The target was an alpha/beta hydrolase fold-3 domain-containing protein from Pentapetalae.

Target sequence: MGTAAPHVVEDCLGLIRLYSDGSIWRQKPEVVSSLFPEIADDTVVFEDCTYDPHHGLSFRLYRPKSASLGRPLPLILYIHGGGFCLGSPRSNFSHNPCLRLTSGLEVVVVSLDYRLTPEHRLPAAIEDTLGAVEWIRGQAGSGDGWWSGVDFERVFVAGDSAGGNLAHHLAVRLGLGSAAAAPMRTRGFVLMSPFFGGVARTQSEERPSDPVLNLEGADR

Starting minibinder: MSKSEKALLIAIKLLMKQFGIEDVYMYIVNLNPDGTVEIRVYSEDESNQYRVETFTFEEALKLL

The two are predicted to dock like this:
Amino acid sequence: MGTAAPHVVEDCLGLIRLYSDGSIWRQKPEVVSSLFPEIADDTVVFEDCTYDPHHGLSFRLYRPKSASLGRPLPLILYIHGGGFCLGSPRSNFSHNPCLRLTSGLEVVVVSLDYRLTPEHRLPAAIEDTLGAVEWIRGQAGSGDGWWSGVDFERVFVAGDSAGGNLAHHLAVRLGLGSAAAAPMRTRGFVLMSPFFGGVARTQSEERPSDPVLNLEGADR
Amino acid sequence: MSKSEKALLIAIKLLMKQFGIEDVYMYIVNLNPDGTVEIRVYSEDESNQYRVETFTFEEALKLL
């Protein structure tokens, strides 16, 4: 037997592999798409908005068709998962839950975009989600139809897996209901199976006296 | 709708109803290997003390 082939040193969800020689394998997009069947909801309108043309980042906006001129609706900031290495607002596993949230809760949803590993290591994704929030915060009072329909007093953040990790970073940086997020008022955070295993804890990143983050998931 | 999507909707709906008088809530939703769902609720009382309560999926549904 000749020389040994490179071996997997990191595996993200079985869909991306980093090898010992630095090469990266990514599963074909159509295979990934087939794992999450596309759904349709004709009661929801959505469109993409580029908020960072430098990094090519575009979040996806969702609203109920029925909400064109009515009372402002709560805002949900949705952060997709994928191990920091996979996904976008356009991926079905992100898009489908955003459709469900929009029609099921009568809310405006923004599905955030962020740069992915291994090409863009952390903290790139953290910076991108904070930047998206800052961009959205700047739209309060703008008179734009999408944003004039948003109740910035009732903002919620939800994230899945790696997106749950990013939602937690938002909670730490923005505070819950704090003036730091004004005029936005974040009322709560939902972290779906959040991924903390690959995130190194530092004293600057830990919330003092937060027993949840000090206990179990930080080193896994 | 998947169990994960249902849990997400329920968690946000509960959060939006604001069960207590606290202004700040965090929900951590875990899908256990056995297929059960655990909803862990973190709230802050008037004294700025975090409270933690844990619900099954079925218990969370009863709160709606």

All structures and binding effects described here were predicted by computation, not measured in a laboratory.

Round 1 introduced p.Asp23Gly in a binder loop, where the aspartate had grazed target Arg187. In this variant, predicted recognition of the target improved over the starting design. Gly23 made no stable target contact, so the contacts did not explain the gain, though glycine may have eased the turn leading into the first strand. The variant became the baseline.

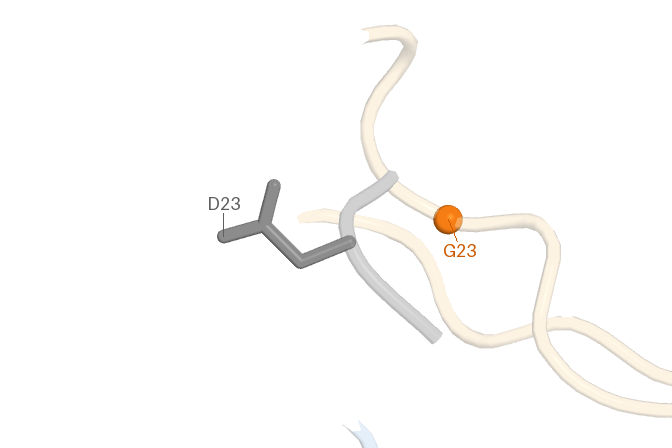
The p.Asp23Gly site, with the old binder overlaid on the new pose, the old residue gray and the new one orange; target residues, otherwise blue, are too distant to be drawn. Each close-up shows one of several predicted models, with close polar atoms joined by dashes; the text follows the consensus of the predictions, so the two can differ.

Round 2 combined p.Ser4Arg + p.Glu44Arg. Ser4, in the binder's first helix, had brushed target Met192, while Glu44, in the second strand, had no lasting contact. The computed outcome against the baseline was positive for binding, and both mutations were kept. Arg4 formed a salt bridge with target Asp160, and Arg44 just reached target Val212. The new charge pair may have helped, but neither mutation was tested alone.

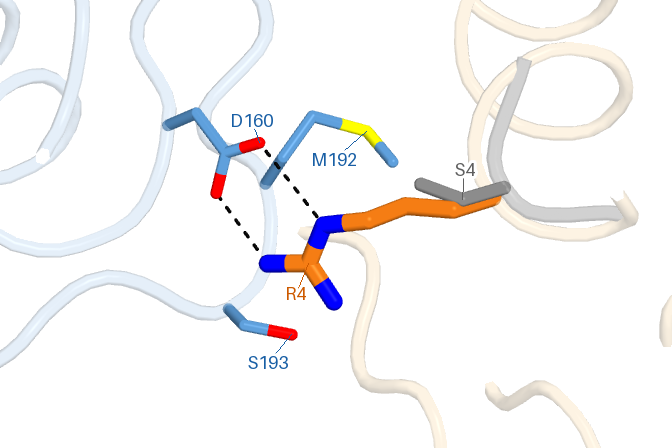
The p.Ser4Arg mutation with target Asp160, Met192 and Ser193.

Round 3 tested p.Tyr50Trp in the third strand, where the tyrosine had lightly touched target Asp210. The mutation seemed to leave predicted affinity intact, and the baseline stood. Trp50 made only a glancing contact with target Leu215, while binder Phe19 lost contact with target Phe156 and binder Tyr25 with target Leu176. The larger ring apparently found little extra surface to bury.

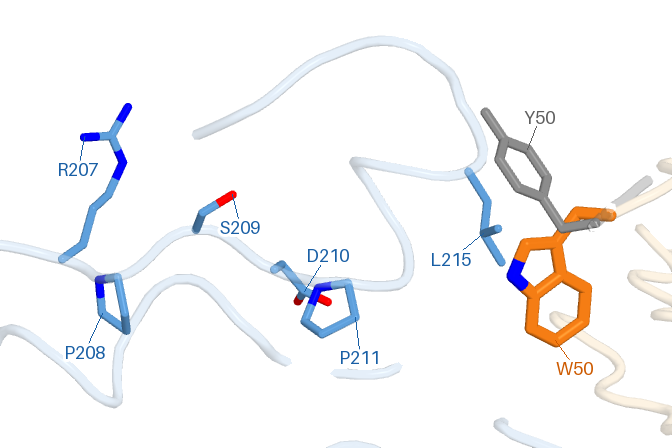
The p.Tyr50Trp mutation with target Arg207 through Pro211, and Leu215.

Round 4 made p.Met26Phe in the first strand, where methionine had rested against target Phe189 and Leu191. After the mutation, the binder showed a loss in modelled affinity relative to the baseline, so Met26 stayed. Phe26 kept both contacts and added target Ala171, Val212 and Leu215. Despite having more neighbors, the rigid ring may have fitted this hydrophobic patch less comfortably than flexible methionine.

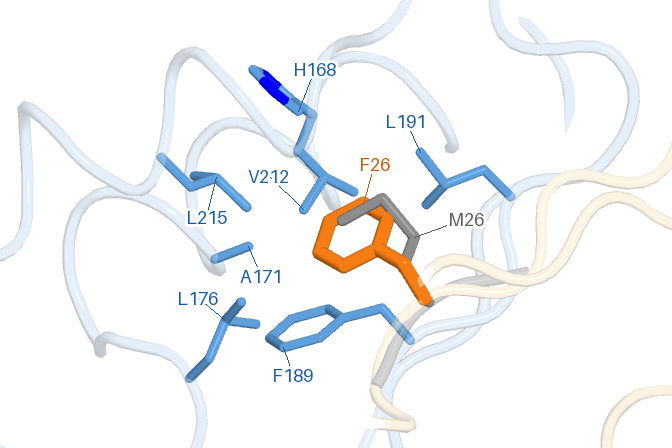
The p.Met26Phe mutation among target residues including Ala171, Phe189, Leu191, Val212 and Leu215.

Round 5 paired p.Tyr25Arg + p.Glu38Tyr. Tyr25, in the first strand, had lain against target Leu176 and shared a backbone hydrogen bond with target Phe189; Glu38, in the second, had no stable target partner. Predicted recognition was poorer than in the baseline, and the pair was dropped. Arg25 kept the backbone bond but lost Leu176, and Tyr38 made no lasting contact. A charge beside hydrophobic surface was a plausible cost, although position 38 could also have contributed.

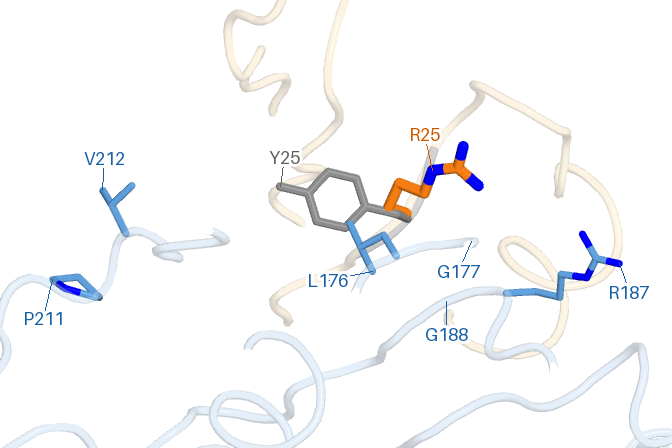
The p.Tyr25Arg mutation with target residues including Leu176, Arg187 and Val212.

Round 6 tried p.Tyr25Phe, removing the hydroxyl from the same tyrosine beside target Leu176 and Phe189. Compared with the baseline, the computed result was positive for binding, and Phe25 was carried forward. It preserved the backbone bond while its ring settled against target Val212. Binder Tyr42 also gained a hydrogen bond and side-chain packing with target Asp210, so the benefit may have come partly from a small adjustment of the surrounding interface.

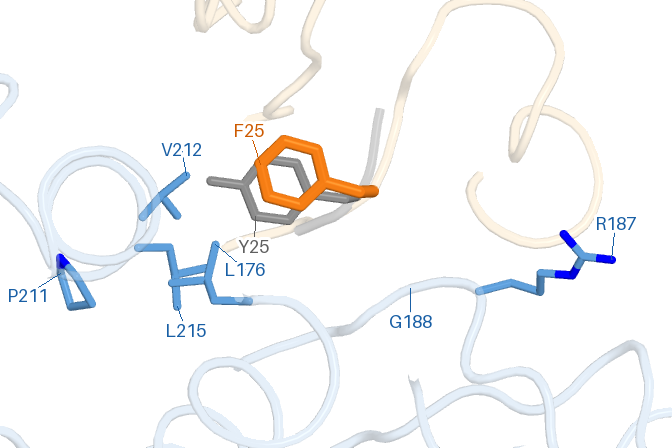
The p.Tyr25Phe mutation with target residues including Leu176, Val212 and Leu215.

Round 7 combined p.Ile12Val + p.Tyr27Leu. Ile12, in the first helix, had contacted target Ile76, Leu101, Leu105, Ala158 and Val190. Tyr27, in the first strand, had leaned on target Val190 and made backbone hydrogen bonds with Phe189 and Leu191. The pair appeared to enhance predicted affinity and entered the baseline. Val12 retained only Leu101, Leu105 and Val190, Leu27 retained only the backbone bonds, and binder Leu9 lost target Leu105. These losses did not explain the gain; perhaps smaller side chains let helix and strand sit together more easily.

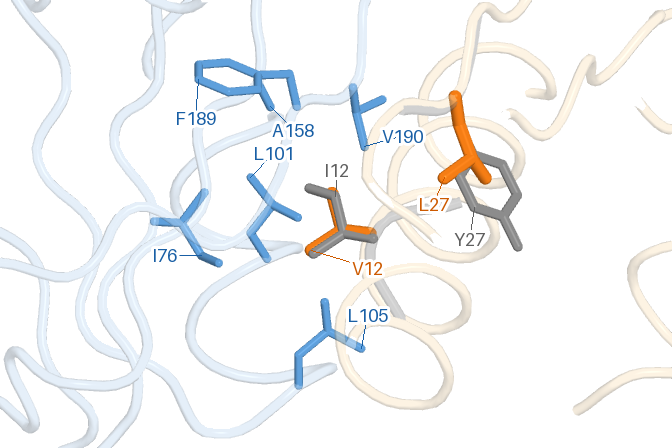
The p.Ile12Val + p.Tyr27Leu mutations with target Ile76, Leu101, Leu105, Ala158, Phe189 and Val190.

Round 8 restored the hydroxyl with p.Phe25Tyr. By then, Phe25 touched target Leu176 and Val212, besides bonding to the Phe189 backbone. The binder showed parity with the baseline in predicted affinity, and Phe25 remained. Tyr25 kept Leu176 and the backbone bond, exchanging Val212 for target Leu215. The earlier preference for phenylalanine therefore seemed to depend on the surrounding sequence.

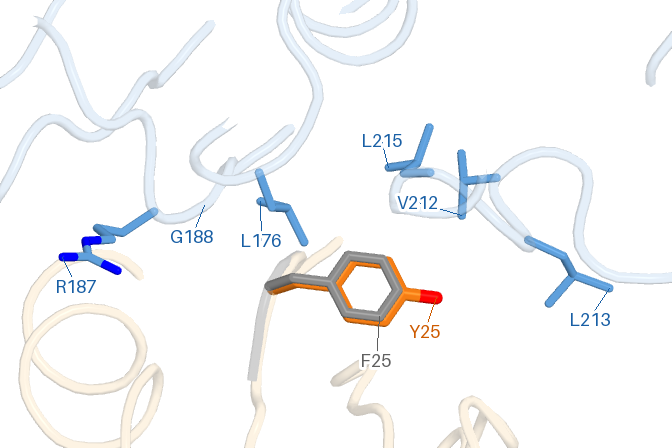
The p.Phe25Tyr mutation with target residues including Leu176, Val212 and Leu215.

Round 9 placed p.Arg4Met + p.Leu9Pro in the first helix. Arg4 had paired with target Asp160, and Leu9 had lain against target Arg100 and Leu101. Modelled recognition was about equal to that of the baseline, which was retained. Met4 only skimmed target Met192 and Ser193, and Pro9 target Leu101 and Leu105. The Asp160 salt bridge disappeared, as did one between binder Glu5 and target Arg100. The contacts did not explain this tolerance, especially as proline usually disturbs helices, but it suggested that neither bridge was essential.

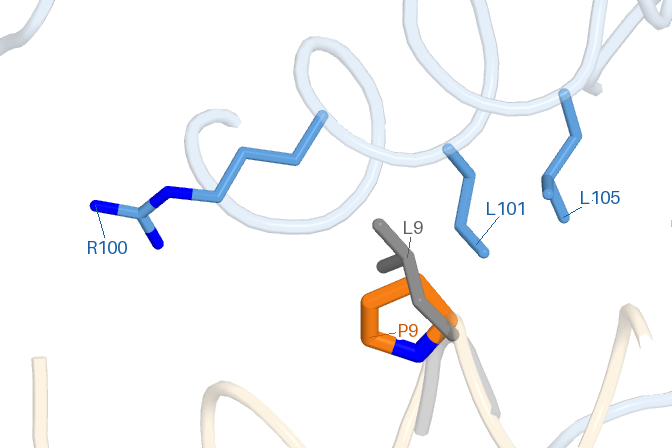
The p.Leu9Pro mutation with target Arg100, Leu101 and Leu105.

Round 10 tested p.Phe19Ser + p.Asn30Asp. Phe19, late in the first helix, had rested on target Arg154, Phe156 and Arg187, while Asn30, in the first strand, had grazed target Ser193 and Pro194. The computed outcome was flat for binding, and neither mutation was kept. Ser19 made faint contacts with Phe156 and Arg187, and Asp30 touched the same residues as lightly as before. The Phe19 ring probably contributed less than its contacts implied.

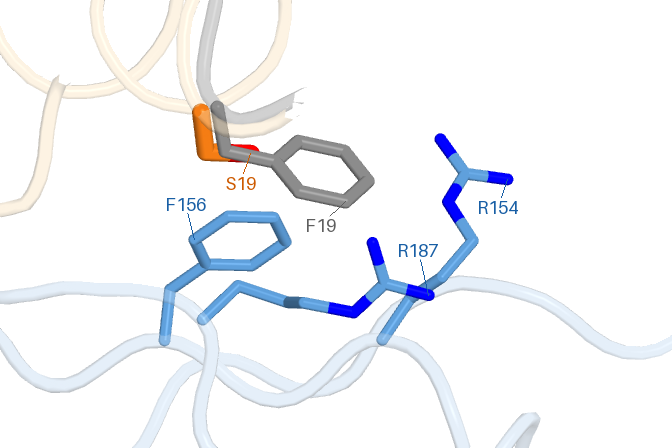
The p.Phe19Ser mutation with target Arg154, Phe156 and Arg187.

Round 11 paired p.Leu15Phe + p.Glu38Val. Leu15, in the first helix, had nestled against target Phe156, Gly188, Phe189 and Val190; Glu38 still had no stable target partner. The pair seemed to diminish predicted affinity and was discarded. Phe15 kept the same neighbors, and Val38 gained none. Binder Glu5 and Tyr50 picked up target Pro97 and Leu213, respectively, but binder Val12 lost target Val190, and binder Phe19 lost target Arg154 and Phe156. The larger ring may have displaced the helix, although replacing Glu38, as in round 5, remained another possible cause.

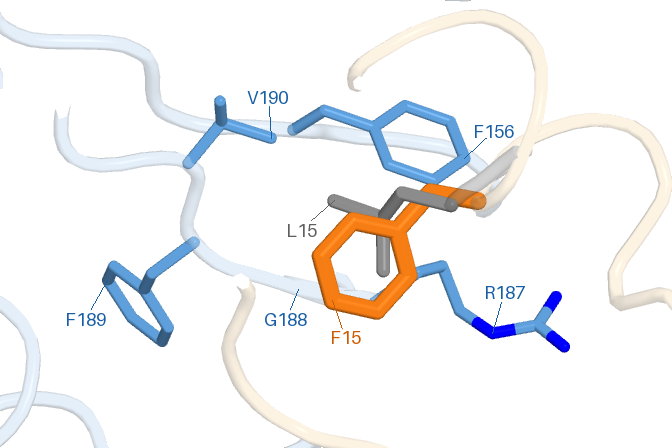
The p.Leu15Phe mutation with target Phe156 and Arg187 through Val190.

Round 12 made p.Arg40His in the second strand, where arginine had just reached target Asp210. Afterward, expected affinity was on a par with the baseline, so Arg40 stayed. His40 had no persistent target contact, while binder Phe25 gained one with target Leu215. Position 40 appeared to be peripheral.

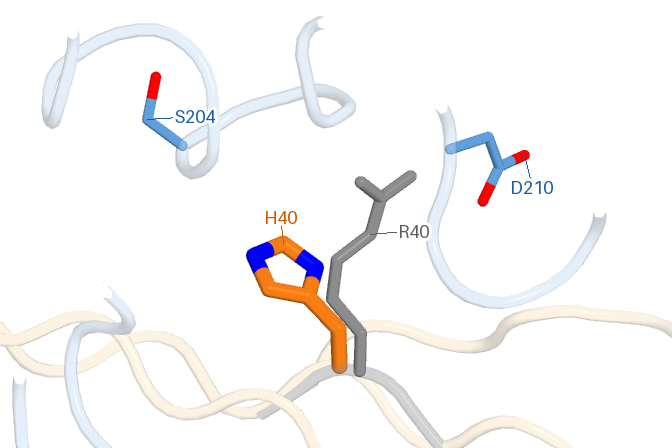
The p.Arg40His mutation with target Ser204 and Asp210.

Round 13 combined p.Arg4Lys + p.Phe19Asn, replacing the arginine paired with target Asp160 and the ring against target Arg154, Phe156 and Arg187. In this variant, predicted recognition roughly matched the baseline, which stood unchanged. Lys4 preserved the salt bridge, and Asn19 contacted Phe156 and Arg187 and hydrogen bonded to the Arg187 backbone. Lysine presumably stood in for arginine, while the partly polar surroundings of position 19 accommodated an amide.

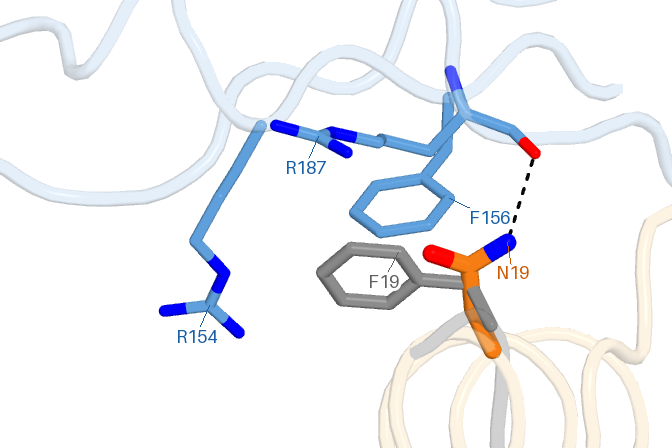
The p.Phe19Asn mutation with target Arg154, Phe156 and Arg187.

Round 14 tried p.Phe19Ala alone, removing the same ring from target Arg154, Phe156 and Arg187. The mutation appeared to leave computed affinity intact and was not adopted. Ala19 only brushed Phe156 and Arg187. With no second mutation to compensate, this was the clearest sign that the position did not need a large side chain.

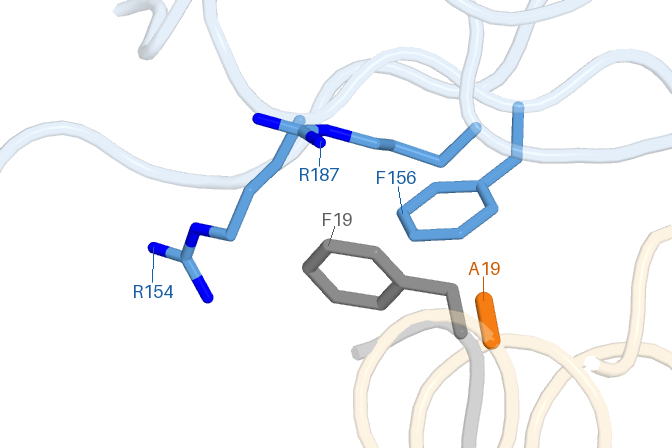
The p.Phe19Ala mutation with target Arg154, Phe156 and Arg187.

Round 15 introduced p.Leu8Phe in the first helix, where leucine had sat against target Leu101 and Met192. After the mutation, the binder lost predicted affinity relative to the baseline, and Leu8 was retained. Phe8 added target Tyr78, Ala158 and Val190, and binder Arg4 gained target Met192. However, binder Ala11 lost target Val190, and binder Glu5 lost its salt bridge to target Arg100. Since that bridge had seemed dispensable in round 9, crowding of the helix by the ring was the likelier reason.

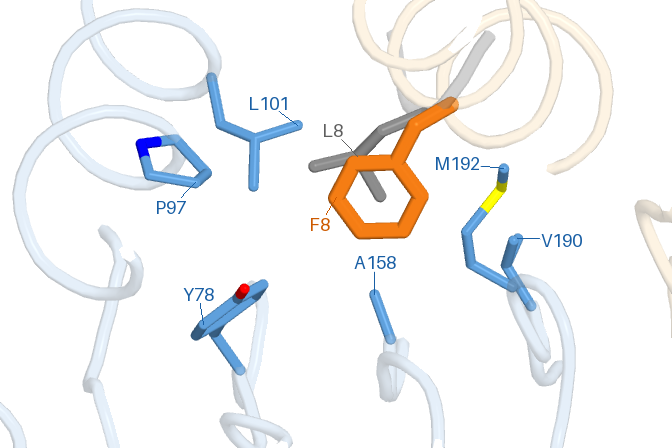
The p.Leu8Phe mutation with target Tyr78, Pro97, Leu101, Ala158, Val190 and Met192.

The best design was the baseline set in round 7, carrying p.Ser4Arg + p.Ile12Val + p.Asp23Gly + p.Tyr25Phe + p.Tyr27Leu + p.Glu44Arg. It was predicted to bind far better than the starting design, and its interface was modelled with confidence.

Final minibinder: MSKREKALLIAVKLLMKQFGIEGVFMLIVNLNPDGTVEIRVYSRDESNQYRVETFTFEEALKLL

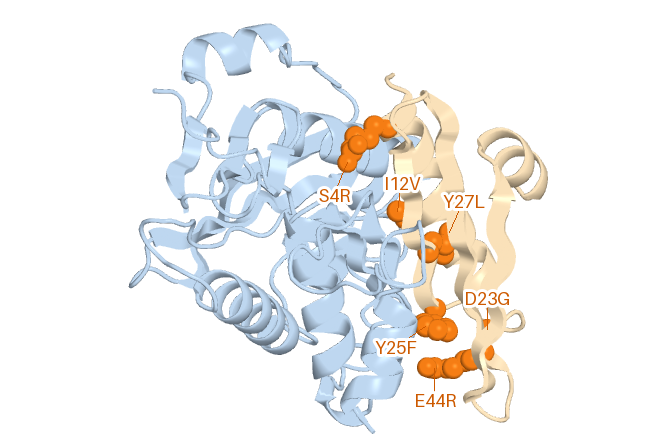
The whole final complex, with the target pale blue, the binder pale orange and the side chains that differ from the start as orange spheres.

Overall, the predictions favored a binder that paired one strand with the target's sheet and laid a helix over the adjoining hydrophobic surface. Binder Phe25, Leu27 and Val29 supplied backbone hydrogen bonds to target Phe189, Leu191 and Ser193, while binder Met26 and Ile28 covered target Leu191. This strand did best with an aromatic ring at 25, flexible methionine at 26 and glycine at 23 in the preceding loop. Nearby, binder Tyr42, Arg44 and Tyr50 extended the interface to target Asp210, Leu176 and Val212, respectively.

On the helix, the predictions favored aliphatic side chains of modest size: Leu8, Ala11, Val12 and Leu15, together with Met16, against a target surface that included Leu101, Leu105, Phe156, Val190 and Met192. Val12 was supported only jointly with Leu27, and Arg4 only jointly with Arg44. A positive charge at binder position 4 complemented target Asp160 without appearing essential, and binder positions 19, 30, 40 and 50 tolerated the replacements tried. The changes to avoid were phenylalanine at 8 or 26 and, less certainly because they came in pairs, phenylalanine at 15, arginine at 25 and replacement of Glu38. At the center of this interface, predicted binding seemed to depend more on a comfortable fit than on added bulk.